# Mutating an antibody Fv against a MarR family regulator

The starting design is an antibody Fv modelled against helices and adjoining loops of a MarR family transcriptional regulator from Alphaproteobacteria.

Starting design: VH: EVQLVESGGGLVQPGGSLRLSCAASEFTVSKYPMSWVRQAPGKGLEWVSVIFVLGETHYADSVKGRFTISRDSSKNTLYLQMNSLRAEDTAVYYCARIKTPKRREYWGQGTLVTVSS VL: DIQMTQPPSPLFASVGDRVTITCRASQSVSKYLAWYQQKPGKAPKLLIYKASTLESGVPSRFSGSGSETEFTLTISSLQPDDFATYYCQQNDYGTYTFGQGTKVEIK

Target: MVEDVVRSLGYATLGSRLKRIGEKLQAQTQELTEVLAGTDLPTPHNPVLAALDLHGPLSIGDLTRALGQSQPGVTRMVNRMKSDGLVEARPDEKDGRVSRISLTDAGTRLVAHLQSTLWPAAFIAVQDACAALEGPLLDQLAQLEDALADKPLSRRKPDEPLPPWNTLSRAPEKER

Computed backbone of the complex, before any changes:
């Protein structure tokens, strides 16, 4: 029987573990989208729609910051949403070379539909999945995000000789 | 096989009320978006109402305030309550299970409502 | 409600013809547009959804194109079974407005 090393190697594979949890949440949210909202809107487009609903028109740069994603990735999503008629671009009043992205009428109607179907259901379902967890998960995630931004892993070197890998990877169960 | 069967149509005077039923087999009505669509004799299709899985409803402007879509999970039945009926409400009324990404659309055979003095 | 406009009926055609039917929306509906076929005494049949996606079991001679306010249904080579009335429908989850229909009749 092959061991799940992403789980068993502790902090060494934390990045991989969070990534697969995120992918599972995204895939299960996609299923909810299809069942509850009756649409195949890609799950990553929901935060774009939410940001535009909350803040009104935003530049690509604003969206990149709001989503914490790469500019090429955000641009690709926005271009697809423009092609689908959900968003539109207009020159910014302050700098005509910057495009300001806003919801179209169709996009606004889709957001209203999602607010009545998918978004509350997904919130409740994810909250329920987290119900047995101890401690303030969302606060702890925010603290980890802040810690990584403040001091990258490359600046967190140990002062002592490195412990043997077998010592770290064979630590007691609760530390793994 | 999936089937939708409308009933409750008939002759009614203007200002009257009527409730249409749509009995479903082989699927659960409350787990799919459901719709009513009507067609006056010799005329085109006109959407009437929709109800989504979590209970959100929408209505055509022509029926808003007079018609109510609902469902009863224990009877696996979709309803259309029609109040303050007018001559222009005369039509064959269809129920439908609306297309979603992984589910096909199904329609009933329709039931005739005639609003006449 | 959004108005959906189709050309006047009837549209006369012969077997083998390429037939195009247009549909115009009074405001943008994104790609949330469907095409239906209806024959007398029958319930409508969904042909195309999301402007260009064929429903399962629909012959490949049917195709759809367009976005926002202008849409087209194309029958590449009309067959005898294709003489029917065709409706466009906007279905953007808030309203589900049909066009008035276009009847395709034998020439």

Numbering is sequential along each chain. Binder residues are marked VH or VL, and unmarked residues are the target's.

VH CDR-H2 rests on L36, H113, S116 and T117, while CDR-H3 covers E34 and the G38–D40 loop. VL CDR-L1 reaches D84–L86 and R109, and VL Y93 sits among G38, T39, L110 and H113. Nothing here is measured: every structure and outcome is a prediction. Each variant is compared with the parent sequence, the best design so far.

## VL K31R and VL Y32F

Will these mutations let the binder engage the target more strongly?

Result: No, about as strongly in the prediction, so the parent sequence stays. VL R31 still lies against D84 and adds a backbone hydrogen bond to it. VL F32 keeps the contact with L86, suggesting that the tyrosine hydroxyl is dispensable.

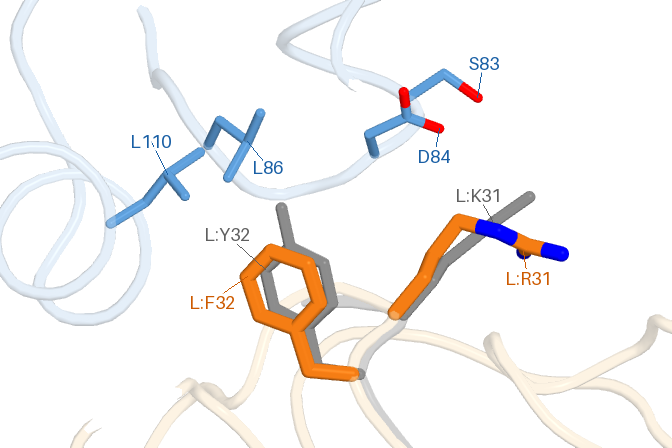
VL K31R and Y32F near target D84 and L86, with old side chains gray, new ones orange and target residues blue. Each close-up shows one of several predicted models, with close polar atoms joined by dashes; the text counts only contacts that most of the models share.

## VH L54H and VH P101K

Is this pair harmful or helpful to the complex?

Result: Very harmful, by prediction. In the parent sequence, VH L54 touches L36 and T117, and VH P101 fits against E34 and G38–D40. The variant cannot be placed reliably; losing nonpolar packing or proline's rigidity may be responsible.

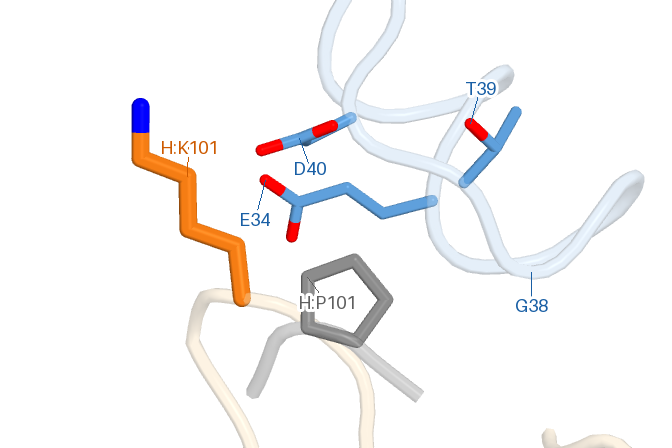
VH P101K beside target E34, G38, T39 and D40.

## VH F52L and VL Y93L

Suppose you might order this variant. Should it bind better or worse?

Result: Far worse; predicted binding drops. Both original rings lie against H113, and VL Y93 also hydrogen-bonds to T39 and the G38 backbone. No dependable pose emerges, but leucine plausibly cannot replace a broad aromatic face at one or both sites.

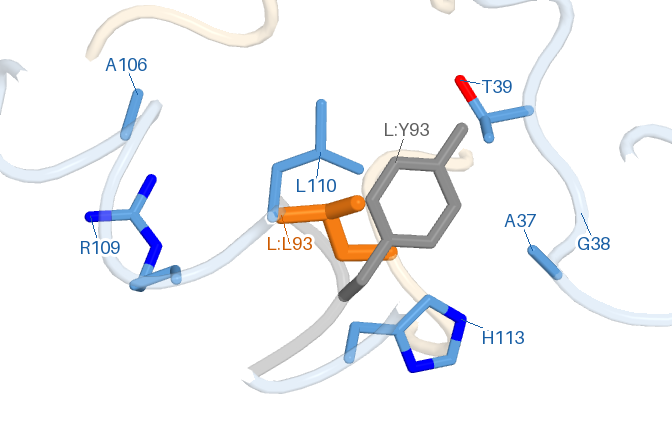
VL Y93L among target G38, T39, L110 and H113.

## VH F52Y and VL D92W

Are these mutations expected to increase affinity?

Result: No; a large decrease is expected. Tryptophan cannot make the salt bridge from VL D92 to R109, and the VH ring beside H113 gains a hydroxyl. Crowding is possible, though the variant's placement is too uncertain to tell.

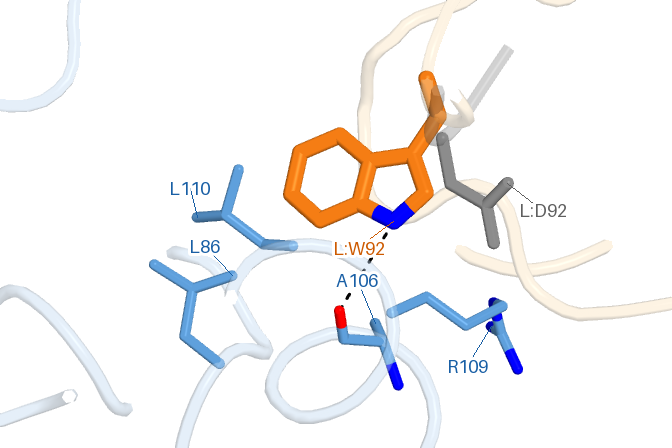
VL D92W near target A106, R109 and L110.

## VH K102Y and VL K50R

How would you characterise their impact on the bound state?

Result: The modelled bound state is greatly destabilised. VH K102 and VL K50 form salt bridges with E34 and D40, respectively. Tyrosine removes one charge and arginine reshapes the other, but without a trustworthy structure their effects remain unresolved.

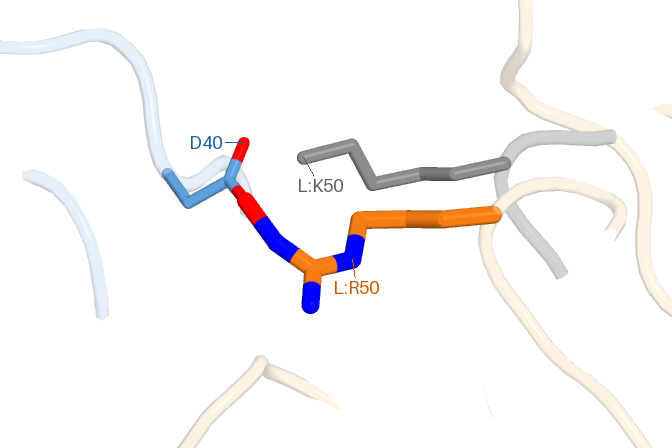
VL K50R beside target D40.

## VH T100H and VL Y93S

Is this variant a gain, a loss or neutral for binding?

Result: A large predicted loss, with no settled binding geometry. Histidine adds bulk where VH T100 meets G38, while serine removes the VL ring lying against L110 and H113. Either could spoil the fit.

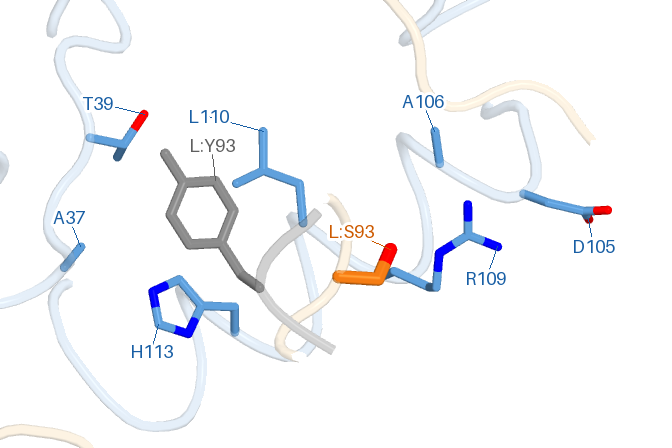
VL Y93S, laid onto the parent's pose, near target T39, L110 and H113.

## VH E56Q and VL S30Y

Will this pair strengthen the binder's hold?

Result: No, the predicted hold is much weaker. In the parent sequence, VH E56 hydrogen-bonds to H113 and VL S30 to the D84 backbone. The new contacts cannot be assigned, though tyrosine may be too large beside G85.

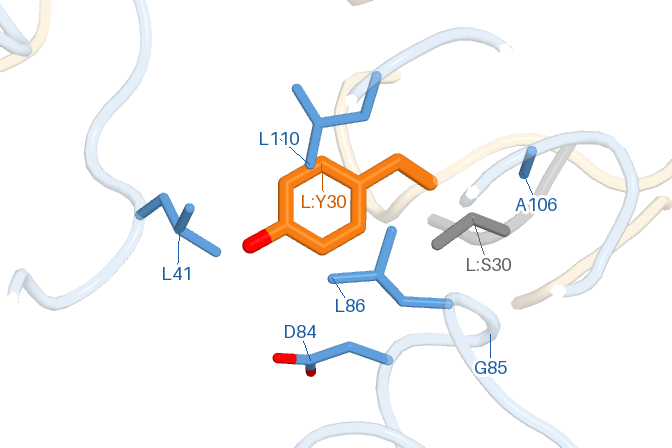
VL S30Y near target D84, G85, L86 and A106.

## VL S28G and VL S30G

Do these glycines harm or help the complex?

Result: They are predicted to help, and this variant becomes the parent sequence. VL G28 keeps the backbone hydrogen bond to R109, which needs no side chain. VL G30 gives up serine's bond to D84 and only grazes the target. Glycine may let the loop settle more comfortably, but these contacts do not explain the gain.

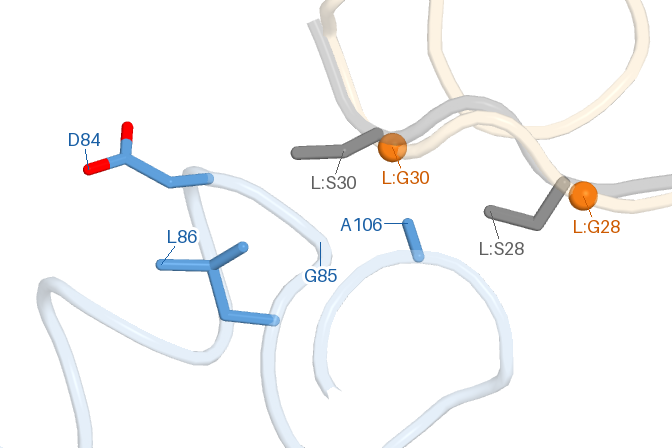
VL S28G and S30G with target D84, G85, L86 and A106.

## VH F52Y and VH L54E

If you order this variant, should you expect better or worse binding?

Result: Expect far worse. VH Y52 still meets H113, but VH E54 hardly reaches L36 and T117. The VH K102 salt bridge to E34 and the VL K31 backbone bond to D84 also disappear. A carboxylate probably suits nonpolar L36 poorly, although the tyrosine may contribute.

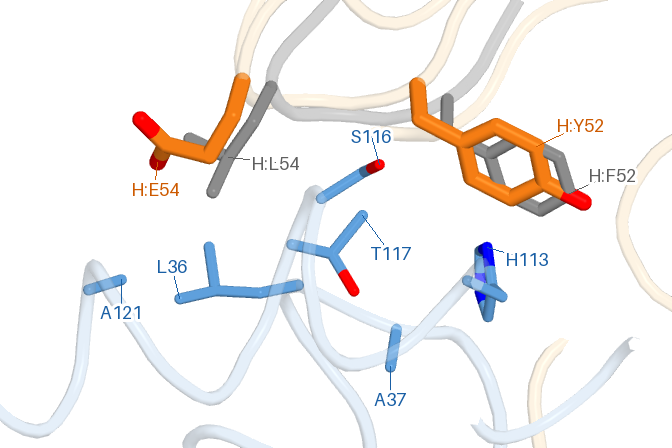
VH F52Y and L54E near target L36, H113 and T117.

## VH P33I and VL Y93F

Is an increase in affinity expected here?

Result: Yes, an increase is expected, and both mutations are carried forward. VH I33 brushes V35, A37 and G38, where proline makes no lasting contact. VL F93 loses the hydrogen bonds to G38 and T39 but lies against R109, L110 and H113.

Elsewhere, VH V53 gains V35, VH T100 bonds to E34, and VH E56 switches its hydrogen bond from H113 to S116, while VH L54 leaves T117 and VH P101 leaves G38. The benefit may come from this overall reseating.

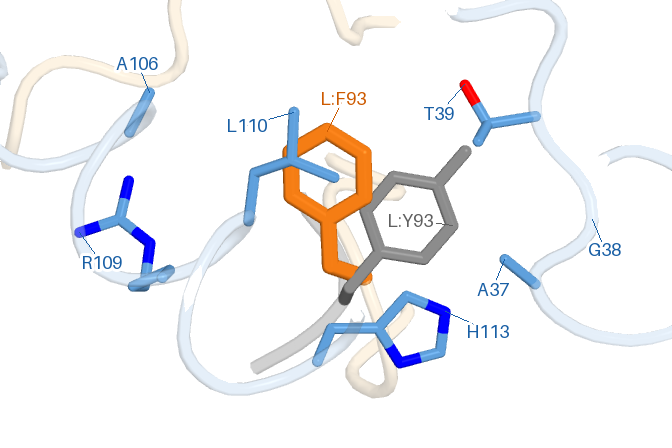
VL Y93F among target T39, R109, L110 and H113.

## VH E56V and VL D92N

What do these mutations do to the bound state?

Result: It is stabilised in the model, giving a new parent sequence. VH V56 replaces a hydrogen bond to S116 with packing. VL N92 trades the R109 salt bridge for a hydrogen bond and packing with T39. VL K31 loses contact with S83, and VL K50 a salt bridge with D84. Neutral side chains may compensate by costing less to remove from water.

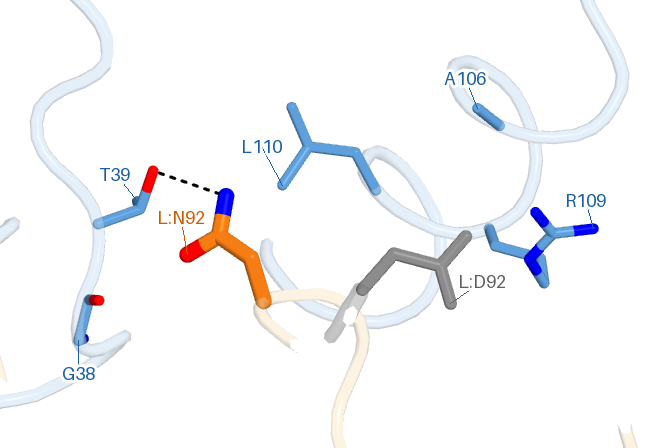
VL D92N near target T39 and R109.

## VH R103H and VL G30L

Which label fits the change in binding: gain, loss or neutral?

Result: A computed loss. VH H103 lacks arginine's backbone bond to E34 and merely skims V35. VL L30 touches G85, L86 and A106, and VL Y32 gains a bond to T39, but VL K31 loses its backbone bond and packing with D84. Leucine may displace its neighbour.

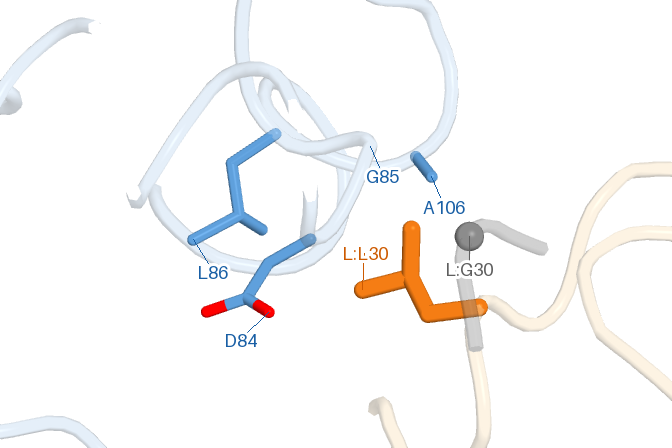
VL G30L beside target D84, G85, L86 and A106.

## VL G28S and VL K31R

Will this variant engage the target more strongly?

Result: No, predicted strength is similar, and the parent sequence stands. VL S28 preserves the backbone bond to R109. VL R31 and VL K50 gain salt bridges with D84, and VL Y32 touches it too, yet these additions bring no evident benefit.

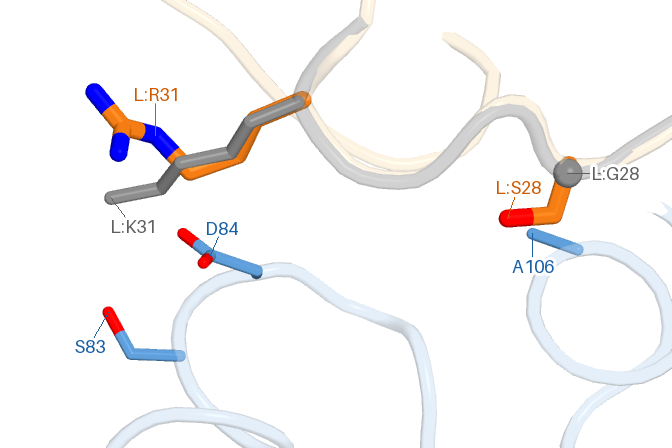
VL G28S and K31R with target S83, D84 and A106.

## VL G30L and VL Y32L

Are these leucines harmful or helpful to the complex?

Result: Harmful, as modelled. VL L30 again reaches G85, L86 and A106 while VL K31 lets go of D84, supporting the idea of a displaced loop. VL L32 also loses the ring's contact with L86, so either mutation could be responsible.

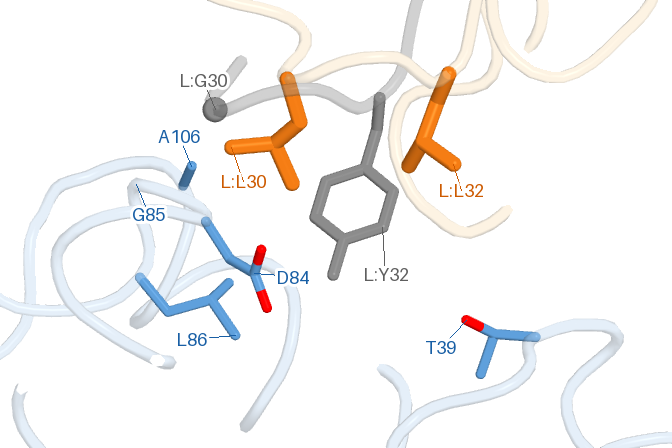
VL G30L and Y32L near target D84, G85 and L86.

## VH L54A and VL G28S

Before ordering this variant, would you anticipate better or worse binding?

Result: Neither; predicted binding is about the same, and the parent sequence is retained. VH A54 loses contact with L36, while VL S28 keeps the backbone bond to R109. The leucine's packing appears dispensable in this background.

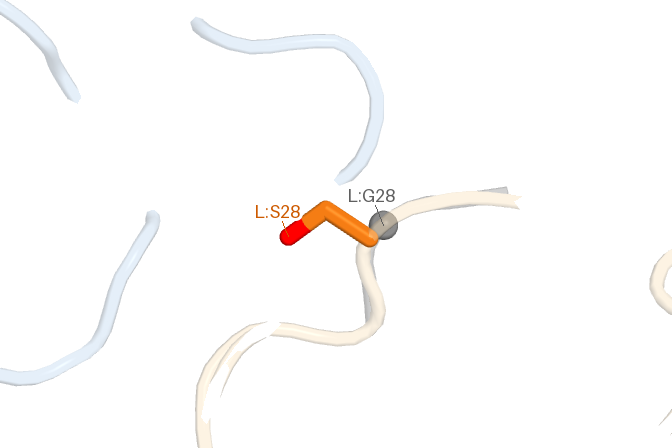
VL G28S, with no target residue close enough to be drawn.

## VL K31R and VL N92T

Is this pair expected to raise affinity?

Result: No; little change is expected, and neither mutation is kept. VL R31 holds D84 as lysine does. VL T92 shifts hydrogen bonding and packing from T39 to R109, apparently an even trade.

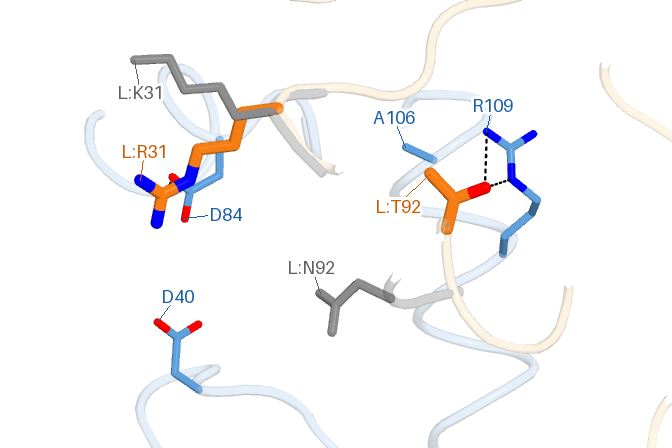
VL K31R and N92T near target D84 and R109, with the parent laid onto the new pose.

## VH V56H and VH P101N

How does the bound state respond to these mutations?

Result: It is predicted to be greatly destabilised. VH H56 still rests on S116, but VH N101 only brushes E34 and D40 and loses T39. Losing proline's shape is a plausible cause, though it is not tested alone.

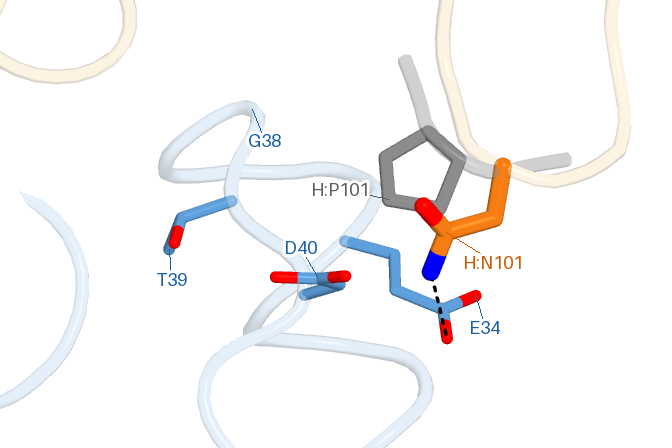
VH P101N beside target E34, T39 and D40.

## What this target wants

The best design carries VH P33I and E56V with VL S28G, S30G, D92N and Y93F. It is predicted to bind far better than the start, through a confidently modelled interface.

Final design: VH: EVQLVESGGGLVQPGGSLRLSCAASEFTVSKYIMSWVRQAPGKGLEWVSVIFVLGVTHYADSVKGRFTISRDSSKNTLYLQMNSLRAEDTAVYYCARIKTPKRREYWGQGTLVTVSS VL: DIQMTQPPSPLFASVGDRVTITCRASQGVGKYLAWYQQKPGKAPKLLIYKASTLESGVPSRFSGSGSETEFTLTISSLQPDDFATYYCQQNNFGTYTFGQGTKVEIK

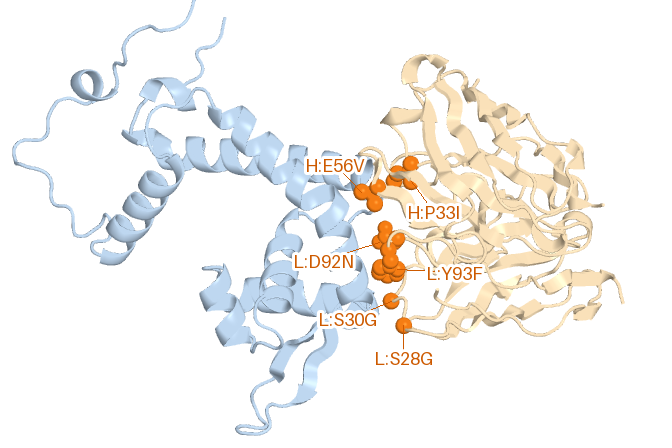
The final complex, with the target pale blue, the binder pale orange and side chains that differ from the start as orange spheres.

Because all mutations come in pairs, preferences at single positions are inferences. The predictions favor aromatic rings at VH 52, against H113, and VL 93, against A106, R109 and L110, with phenylalanine serving at both. They favor leaving VH 100–103 intact, with hydrogen bonds to E34 and proline against T39 and D40, and keeping VL K50 opposite D40.

Elsewhere they favor glycine at VL 30, lysine or arginine at VL 31 with its backbone bonded to D84, and a ring at VL 32 against L86. Compact neutral residues suit VH 56 and VL 92, nonpolar at the former and polar at the latter. VL 28 accepts glycine or serine, and VH 54 leucine or alanine.

The predictions disfavor variants with bulk at VL 30 or 92, polar or charged replacements at VH 54 or 101, tyrosine at VH 52, or loss of the interface rings.